Antibody Fv mutants against ORF116 of Acidianus filamentous virus 1

The starting Fv covered a largely helical surface of the uncharacterized protein ORF116 from Acidianus filamentous virus 1, together with neighbouring loops and strand edges. This surface combined a hydrophobic patch of valine, methionine and proline with exposed backbone groups and both acidic and basic side chains.

Target sequence: MGSYLLNGFSPAMLASGHSVVFFNQIPDVMLCGALTSDELVNAIGHKSTINLINRICQTNLKENRIQVMLQDGDEAFIVVVTERLEEGKVLSDEEITKMFEDGKIKIYYARVHSVV

Starting design: VH: QVQLVQSGAEVKKPGSSVKVSCKASGYTSEFNIISWVRQAPGQGLEYLGYIVPFNGAANYNEKFKGRVTITADKSTSTAYMELSSLRSEDTAVYYCARIKYTDPYTVYLDVWGQGTMVTVSS VL: DVVMTQSPLSLPVTLGQPASISCRSSQSLVYGGGNSRLNWFQQRPGQSPRRLIYKASNRASGVPDRFSGSGSGTDFTLKISRVEAEDVGVYYCMQSGYALFTFGQGTKLEIK

Computed backbone of the complex, before any changes:
Amino acid sequence: MGSYLLNGFSPAMLASGHSVVFFNQIPDVMLCGALTSDELVNAIGHKSTINLINRICQTNLKENRIQVMLQDGDEAFIVVVTERLEEGKVLSDEEITKMFEDGKIKIYYARVHSVV
Amino acid sequence: QVQLVQSGAEVKKPGSSVKVSCKASGYTSEFNIISWVRQAPGQGLEYLGYIVPFNGAANYNEKFKGRVTITADKSTSTAYMELSSLRSEDTAVYYCARIKYTDPYTVYLDVWGQGTMVTVSS
Amino acid sequence: DVVMTQSPLSLPVTLGQPASISCRSSQSLVYGGGNSRLNWFQQRPGQSPRRLIYKASNRASGVPDRFSGSGSGTDFTLKISRVEAEDVGVYYCMQSGYALFTFGQGTKLEIK
């Protein structure tokens, strides 16, 4: 079982073609607690998102752009910018902070259940 | 109506440890978050840390990191706070309190336990 | 660390008169479209703290309407329009905008 920090979710990330994913929107305090675990693998490659998380959670994460395949029993914490952005847009620290203050950054907890 | 009920008062010697329990009744959600707060006699409130329910992870105030351990037992709906290497300055009332969120943007402490007096003296 | 600073620390008030307590945060508490994650608690003598105000200005259930909160960002105020005898106690502000919540020093309200 793996535990991941993601900045997005796509069905293409599911290792099994037959999966159910249970999503819950959670507050930032839940994410900040979960980040104290050594077993949570960061897969957020966007530097301003990492800077934001480090500020609100008082953590010292580094950006880590990797591809993740989610297996049965895996969980994920997903930090999502909820506004539609121009293709290729990279948010500055100022822009993502403004979005956070405006409530446009949402956090989800996901659990994967696959039928093989 | 959630209630938080804490274990009884403790008298401890310097250098020992104390473990305080906090049992939740009248609720449940797998996402409830239990905090610990202390108050030395005549002093203000000081936040110790909290435990999240899903992976049992706890986040600690840096001042107490290394001395405080927060755990939970889901089967009994009980959270625990253990403070080690006790000093006289650790004499305080220790409270558990629930972090409530009505939505992900509204986060606060809604229910407090009755408090547990811990006295550290020789 | 987010430092919360209350003023005054001691507040003697005549019954029936208004009272005002200020709280300042070292960092902005804005979250959710202009809302601020600032909370007020009342601790009566010998009791656990109880919730008064959340989101800077929202009264918790069962809190009389003589209590009101205001402010945004870094500067906040708790007001009691007409102080009553049961209002005696210590009032704390607390930020919940950042992990590891922090409290103000407390304001002791007494009837003079």
């Amino acid at each position: 079982m793996g535990s991941y920090l993601l900045n997005g979710f796509s069905p293409a990330m599911l290792a099994s073609g037959h999966s159910v994913v249970f999503f819950n929107q959670i507050p930032d305090v839940m994410l900040c607690g979960a980040l104290t675990s050594d077993e949570l693998v960061n897969a957020i490659g966007h530097k301003s998102t990492i800077n934001l998380i480090n500020r609100i959670c008082q953590t010292n994460l580094k950006e880590n752009r990797i591809q993740v395949m989610l297996q049965d029993g895996d969980e994920a914490f997903i930090v999502v910018v909820t506004e539609r952005l121009e293709e290729g847009k990279v948010l500055s620290d100022e822009e993502i902070t403004k979005m956070f203050e405006d409530g446009k950054i949402k956090i989800y907890y996901a659990r994967v259940h696959s039928v093989v | 109506q959630v209630q938080l009920v804490q274990s009884g008062a403790e008298v401890k010697k310097p250098g020992s440890s104390v473990k305080v329990s906090c049992k939740a009744s009248g609720y449940t959600s797998e996402f409830n978050i239990i905090s610990w707060v202390r108050q030395a006699p005549g002093q203000g409130l000081e936040y110790l840390g909290y435990i999240v329910p899903f992976n049992g992870a706890a986040n600690y105030n840096e001042k107490f990191k290394g001395r405080v351990t927060i755990t939970a037992d889901k089967s009994t709906s009980t959270a625990y706070m253990e403070l080690s290497s006790l000093r006289s300055e650790d004499t305080a009332v220790y409270y558990c309190a629930r972090i409530k969120y009505t939505d992900p943007y509204t986060v606060y402490l809604d229910v407090w336990g009755q408090g547990t007096m811990v006295t550290v003296s020789s | 660390d987010v430092v919360m600073t209350q003023s005054p620390l001691s507040l003697p008030v005549t019954l029936g008169q208004p009272a005002s307590i200020s709280c300042r945060s070292s960092q902005s508490l804005v979250y959710g479209g202009g809302n601020s994650r600032l909370n007020w608690f009342q601790q009566r003598p010998g009791q656990s703290p109880r919730r008064l105000i959340y989101k800077a200005s929202n009264r918790a259930s069962g809190v009389p309407d003589r209590f009101s909160g205001s402010g945004s960002g870094t500067d906040f105020t708790l007001k009691i329009s007409r102080v009553e005898a049961e209002d005696v106690g210590v009032y704390y502000c607390m930020q919940s905008g950042y992990a590891l919540f922090t409290f103000g020093q407390g304001t002791k309200l007494e009837i003079k």

All structures were predicted, and all changes in binding came from computational scoring of those structures rather than from measurement. Numbering is sequential along each chain and follows no antibody scheme. Binder residues are marked VH or VL, and unmarked residues belong to the target.

In the starting model, VH Phe31, VH Ile33, VH Val52, VH Phe54 and VH Tyr101 surrounded target Met30. CDR-L1 lay along Phe100 and Glu101, with VL Arg37 forming a salt bridge to Asp28, while CDR-L3 met Cys32, Ile56 and Cys57.

1. VH Tyr105Asp was predicted to be neutral. The CDR-H3 tyrosine had rested on target Gly103 and hydrogen-bonded to its backbone, whereas the shorter aspartate only grazed Lys106. New CDR-H2 packing against Ile26 and Ala34 may have offset the loss. The starting design was retained.

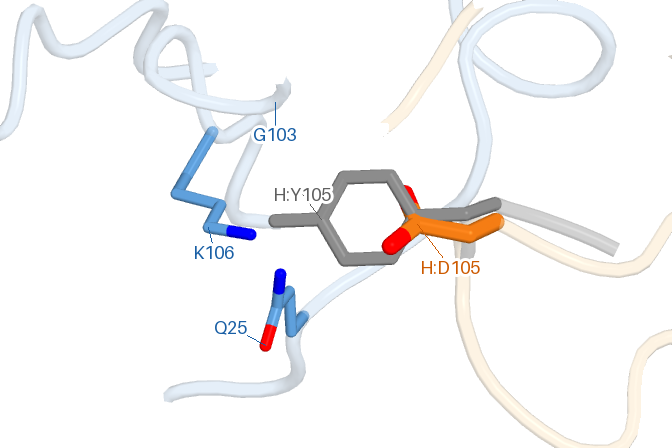
VH Tyr105Asp near target Gln25, Gly103 and Lys106, with the old side chain in gray, the new one in orange and target residues in blue. These views use one predicted model apiece and draw its polar contacts as dashes; a bond that most other predictions lack is treated as absent in the text.

2. VH Phe31Leu scored level with the starting design and was not kept. In CDR-H1, phenylalanine had spanned target Asn24, Met30 and Tyr109, but leucine reached only Met30. The salt bridge from VH Glu30 to Arg111 also disappeared, while VL Tyr98 gained contact with Arg55. The ring's extra reach appeared dispensable.

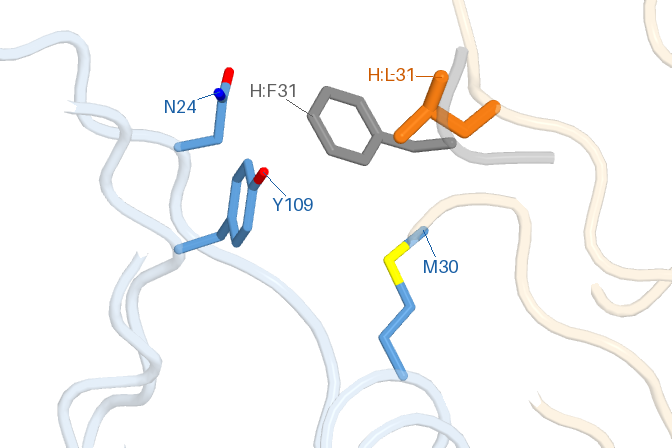
VH Phe31Leu with target Asn24, Met30 and Tyr109.

3. VH Val52Leu + VH Tyr105Asp + VL Arg37Tyr scored far below the starting design and was discarded. The original residues had contacted target Met30 and Gly33, Gly103, and Asp28, respectively. The mutant could not be placed reliably on the target, so no new contacts were available to explain the drop.

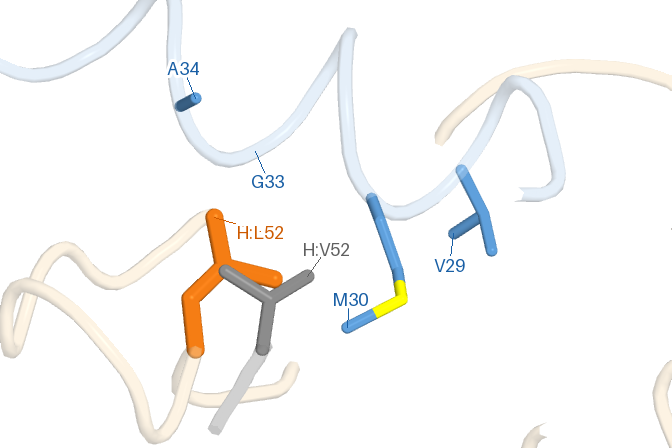
VH Val52Leu with target Val29, Met30, Gly33 and Ala34.

4. With VL Arg37Tyr alone, computed binding went down. The CDR-L1 arginine had paired with target Asp28, whereas the uncharged tyrosine only brushed Asp28 and Phe100. Loss of the salt bridge was the likely cause, and arginine was retained. The decline was smaller than in mutant 3, suggesting that the VH mutations had added to the damage there.

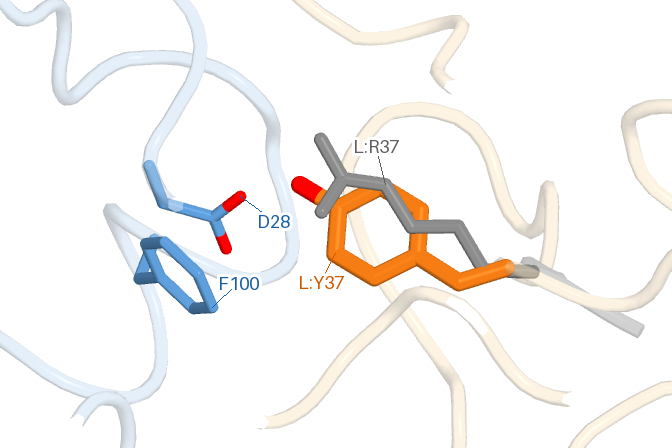
VL Arg37Tyr with target Asp28 and Phe100.

5. VH Pro53Glu + VH Tyr105Asp + VL Gly33Tyr was predicted to be beneficial and became the best design so far. VH Asp105 exchanged the tyrosine's contacts with target Gly103 for a salt bridge to Lys106. In CDR-L1, VL Tyr33 kept the glycine's backbone hydrogen bond to Glu101, and also covered Gly103 and hydrogen-bonded to Lys106. VH position 53, in CDR-H2, had no stable target contact before or after. Since VH Tyr105Asp alone had been neutral, the gain apparently required at least one of its partners.

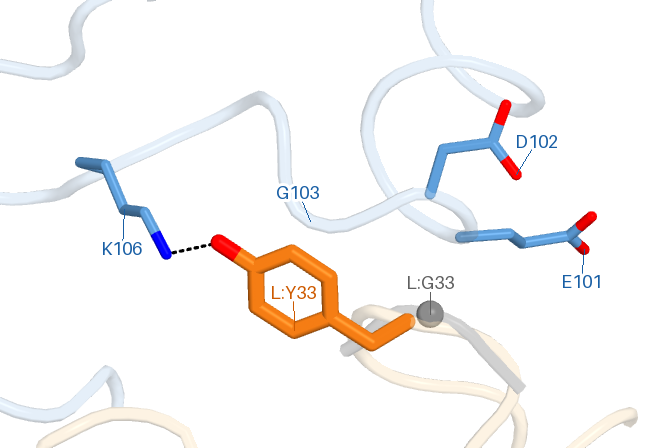
VL Gly33Tyr with target Glu101, Asp102, Gly103 and Lys106.

6. VH Tyr101Phe + VL Val30Leu + VL Ala99Ser was predicted to be severely damaging and was rejected. VH Tyr101 had lain against target Pro27 and Met30, VL Val30 against Glu101, and VL Ala99 against Cys32 and Cys57. Each substitution was chemically conservative, yet together they yielded no dependable binding geometry, and the cause could not be assigned.

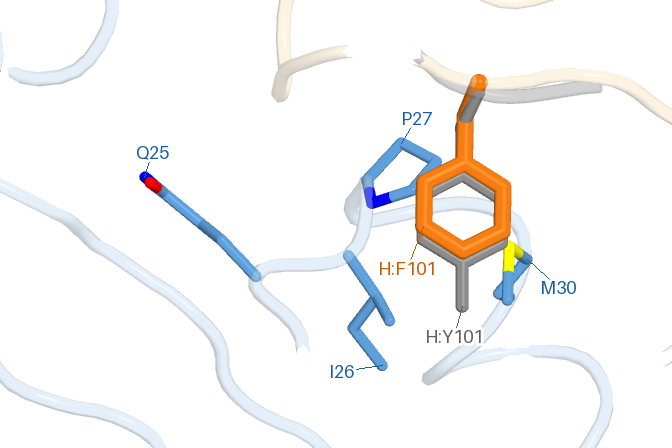
VH Tyr101Phe with target Gln25, Ile26, Pro27 and Met30, the old binder superposed on the new pose.

7. VH Thr102Asp + VL Asn58Thr + VL Gly97Ala left computed binding essentially unchanged and was not adopted. The first two sites, in CDR-H3 and CDR-L2, had no lasting target contact in either form. The third, in CDR-L3, shifted its faint contact from Asp28 and Ile56 to Asp28 and Phe100. VH Glu30 regained its salt bridge to Arg111 as VH Asp105 lost its own to Lys106, possibly an even trade.

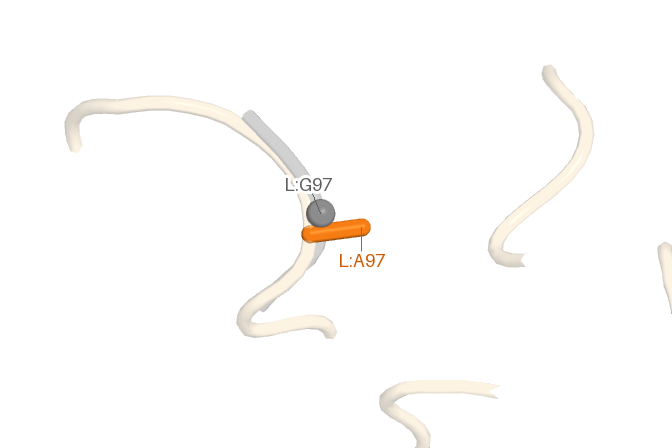
VL Gly97Ala, with no target residue near enough to draw.

8. VL Asn58Thr by itself was predicted to be tolerated, without advantage, and was not kept. Neither side chain engaged the target from this CDR-L2 position, consistent with the flat result, although VL Tyr98 picked up packing against Ile56.

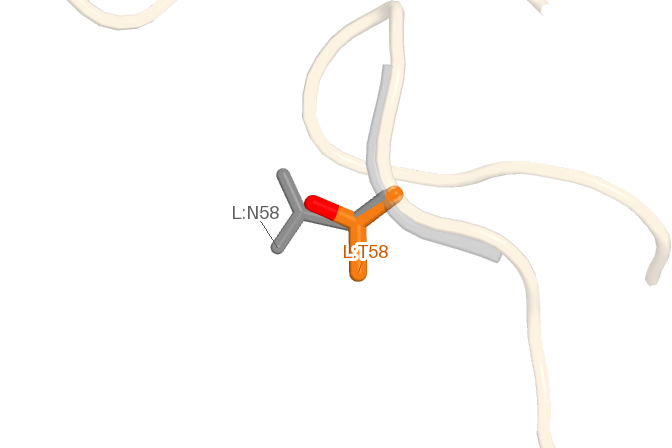
VL Asn58Thr, with no target residue within drawing range.

9. For VH Asn55Val + VL Arg37Asn + VL Ala99Thr, computed binding went down sharply, and the mutant was discarded. No trustworthy complex was obtained. VH Asn55 had only skimmed target Phe77, but VL Arg37 had supplied the charge opposite Asp28, and VL Ala99 had fitted against Cys32 and Cys57. Lost charge pairing and crowding by the branched threonine were both plausible, though neither was isolated here.

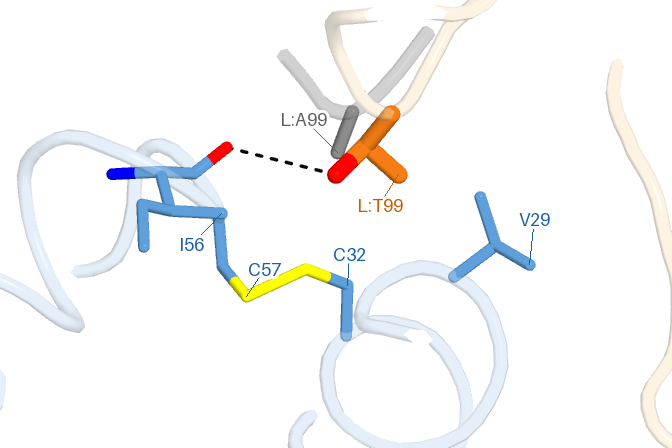
VL Ala99Thr with target Val29, Cys32, Ile56 and Cys57.

10. VL Gly97Ala alone scored on a par with the best design so far, which was retained. Like glycine, alanine made only marginal contact with target Asp28 and Ile56, so the added methyl group seemed to offer little. Elsewhere, VH Pro104 gained packing against Pro27, and VH Tyr50 lost its hydrogen bond to target Gly33.

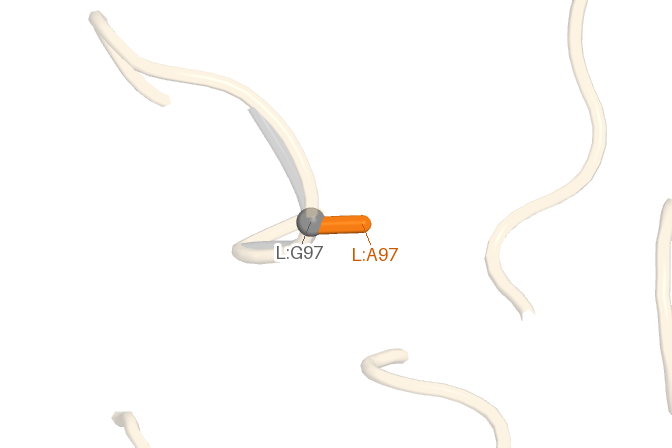
VL Gly97Ala, with no target residue close enough to appear.

11. VL Ser36Asn + VL Asn58Thr + VL Gly97Ala was predicted to be neutral and was not carried forward. VL positions 36, in CDR-L1, and 58 remained without steady target contacts, and VL Ala97 stayed at the fringe of Asp28 and Ile56. VH Glu30 and VH Phe54 gained contacts with Arg111, with no evident net benefit.

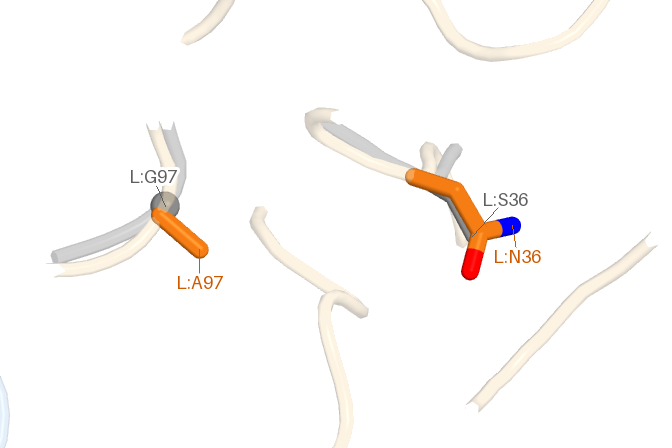
VL Gly97Ala and VL Ser36Asn, with no target residue near enough to draw.

12. VH Phe54Leu + VH Pro104Phe + VL Val30Tyr was neither superior nor inferior by the score and was set aside. VH Leu54 kept contact with target Tyr109 and added Phe77, VH Phe104 extended the proline's packing on Gln25 and Ile26 to Pro27, and VL Tyr30 lay against Glu101 as valine had. These sites seemed to accept other hydrophobic or aromatic shapes, although loss of the VH Asp105 salt bridge may have masked a gain.

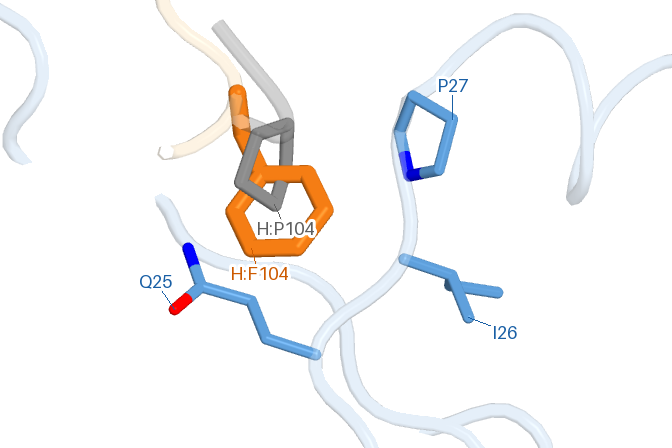
VH Pro104Phe with target Gln25, Ile26 and Pro27.

13. VH Tyr101Phe + VL Gly32Ile + VL Tyr33Gly scored below the best design so far and was rejected. The Fv adopted a different pose. VL Gly32 had made backbone hydrogen bonds to target Phe100 and Glu101, but isoleucine instead met Arg55, Ile56, Asp93 and Ile96. VL Gly33 lost the tyrosine's contacts and merely approached Thr97, while VH Phe101 left Met30 for Gln25 and Ile26, keeping Pro27. Because glycine at VL position 33 had suited the starting pose, the bulky isoleucine was a plausible but unproven cause of the shift.

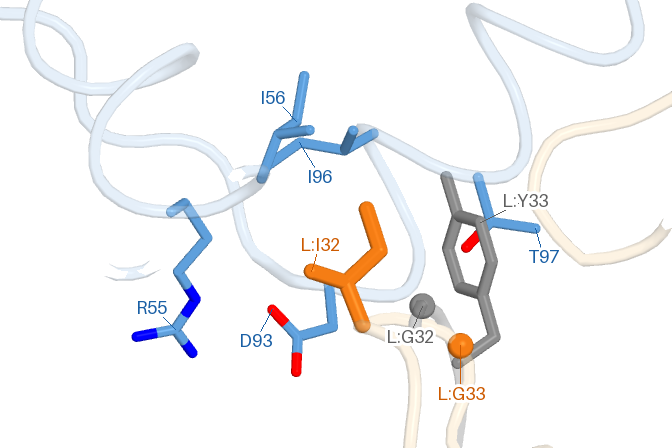
VL Gly32Ile and VL Tyr33Gly with target Arg55, Ile56, Asp93, Ile96 and Thr97, the old binder superposed on the new pose.

14. VH Lys100Asn + VL Ser36Asn + VL Gly97Ala scored slightly above the best design so far and replaced it. The first two sites had no stable target contact before or after, and the third still only grazed Asp28 and Ile56. However, VH Ile99, next to the mutated CDR-H3 residue, now packed against Val29. Both VL mutations had been present in neutral mutant 11, which hinted at an indirect effect of VH Lys100Asn, though it was not tested alone.

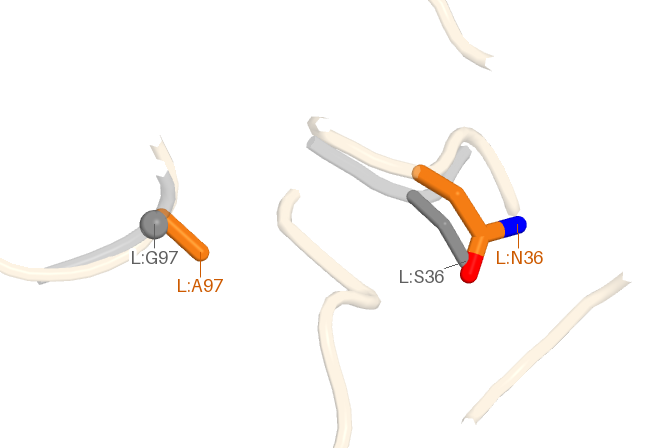
VL Gly97Ala and VL Ser36Asn, with no target residue within drawing range.

15. VL Phe101Glu was predicted to be deleterious. The CDR-L3 phenylalanine had packed against target Val29, which glutamate scarcely reached, and VL Ala99 lost its contact with Cys32. Replacing an aromatic ring with a carboxylate beside a nonpolar side chain probably cost more than new contacts elsewhere could repay. Phenylalanine was retained.

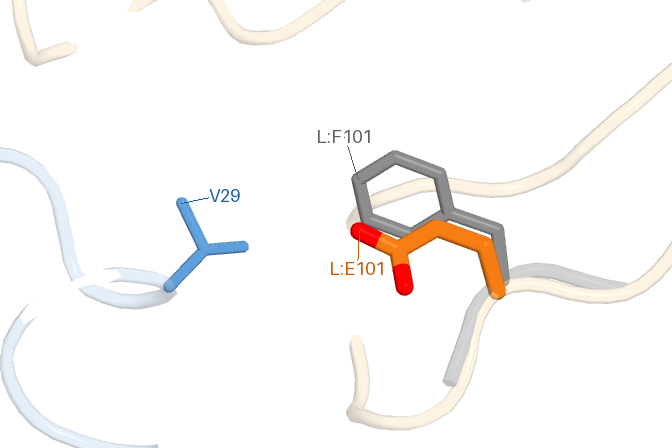
VL Phe101Glu with target Val29.

16. VL Asn58Thr, made this time in mutant 14, brought no appreciable change in computed binding and was not kept. The position again lacked steady target contact. Elsewhere, VL Asp1 gained a backbone hydrogen bond to Gln58, and VL Tyr33 lost its backbone bond to Glu101.

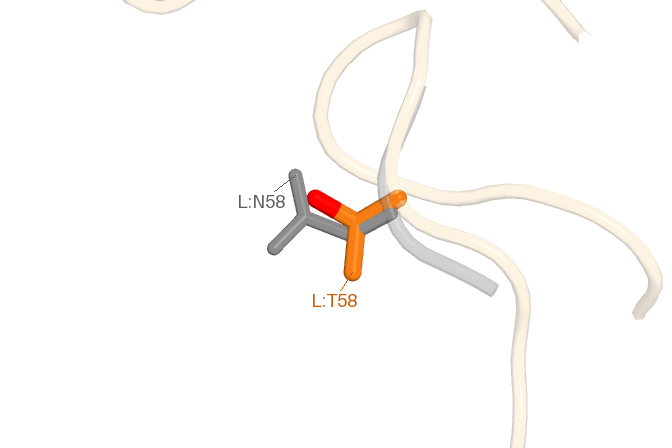
VL Asn58Thr, with no target residue close enough to appear.

17. VL Tyr33Asn was predicted to be slightly advantageous and became the best design so far. Asparagine preserved the backbone hydrogen bond to target Glu101 but gave up the tyrosine's contacts with Gly103 and Lys106, and VL Gly32 lost its bond to Glu101. The contacts did not explain the small gain, but they suggested that the aromatic ring was unnecessary in this background.

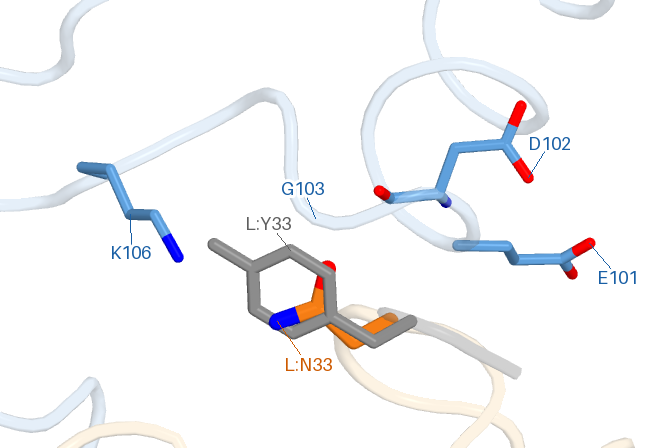
VL Tyr33Asn with target Glu101, Asp102, Gly103 and Lys106.

18. VH Tyr101Phe + VL Ala97Gly + VL Ala99Ser was inferior by the score and was discarded. All three sites kept their contacts, including VH Phe101 with target Pro27 and Met30, and VL Ser99 with Cys32, Ile56 and Cys57. The losses lay elsewhere: VL Tyr31 with Asp28, VL Gly34 with Glu101, and VL Tyr98 with Arg55. Looser seating of the VL loops may have outweighed contacts gained by CDR-H1, but no single mutation could be blamed.

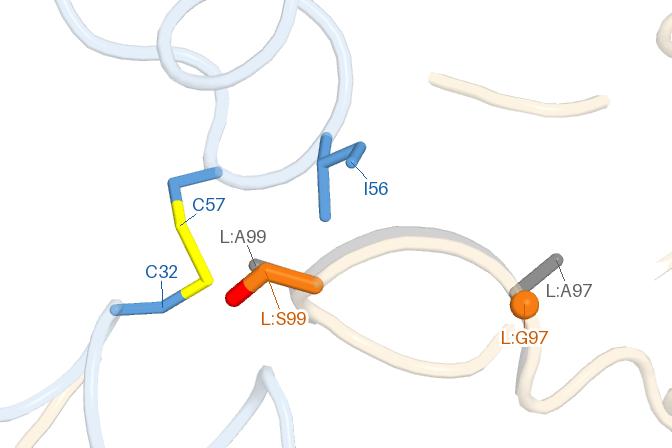
VL Ala99Ser and VL Ala97Gly with target Cys32, Ile56 and Cys57.

19. With VH Ala58Asn, computed binding went down, so alanine was retained. The backbone hydrogen bond from this CDR-H2 position to target Thr36 survived, but neighbouring VH Asn59 no longer packed against Thr36, and CDR-L1 lost contacts with Asp28 and Glu101. The larger polar side chain added no interaction and may have disturbed the local fit.

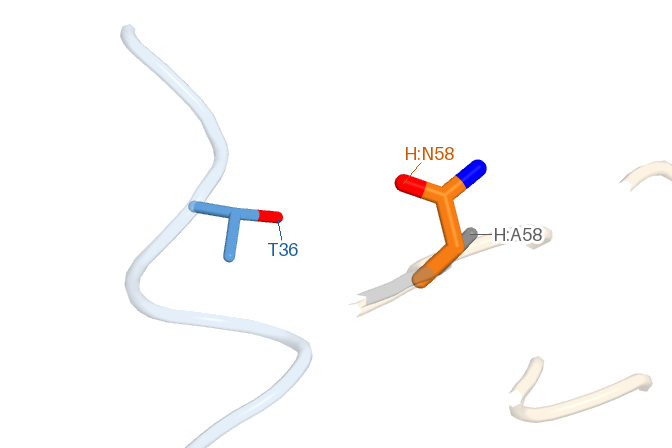
VH Ala58Asn with target Thr36.

The best design overall was mutant 17, which scored far above the starting design and had a predicted interface of moderate confidence. Relative to the start, it carried VH Pro53Glu + VH Lys100Asn + VH Tyr105Asp + VL Gly33Asn + VL Ser36Asn + VL Gly97Ala.

Final design: VH: QVQLVQSGAEVKKPGSSVKVSCKASGYTSEFNIISWVRQAPGQGLEYLGYIVEFNGAANYNEKFKGRVTITADKSTSTAYMELSSLRSEDTAVYYCARINYTDPDTVYLDVWGQGTMVTVSS VL: DVVMTQSPLSLPVTLGQPASISCRSSQSLVYGNGNNRLNWFQQRPGQSPRRLIYKASNRASGVPDRFSGSGSGTDFTLKISRVEAEDVGVYYCMQSAYALFTFGQGTKLEIK

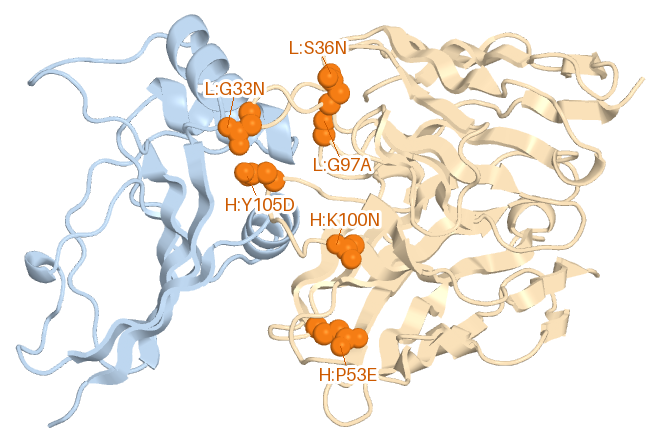
The whole final complex, with the target in pale blue, the binder in pale orange and side chains that differ from the start as orange spheres.

Taken together, the predictions favored a binder that covered target Pro27, Val29 and Met30 with nonpolar and aromatic side chains. VH Ile33, VH Val52, VH Phe54 and VH Tyr101 enclosed Met30, while VH Tyr50, VH Ile99 and VL Phe101 covered Val29. Around this patch they favored complementary charges, most clearly VL Arg37 opposite Asp28. VH Asp105 opposite Lys106 was supported only in combination. Backbone hydrogen bonds completed the modelled interface, joining VL Gly32, VL Asn33 and VL Gly34 to the Phe100–Glu101 segment, VL Ala99 to Ile56, and VH Ala58 to Thr36. Small residues suited these sites, although VL position 33 also accepted tyrosine.

The predictions disfavored removing the positive charge at VL position 37, placing a carboxylate at VL position 101 beside Val29, and enlarging VH Ala58 to asparagine. With less certainty, because the evidence came only from combined mutations, they also favored keeping VH Val52, VH Tyr101, VL Gly32 and VL Ala99. The substitutions tried at VH positions 31, 54 and 104 and VL position 58 were tolerated without gain, and additional contacts alone were no assurance of better computed binding.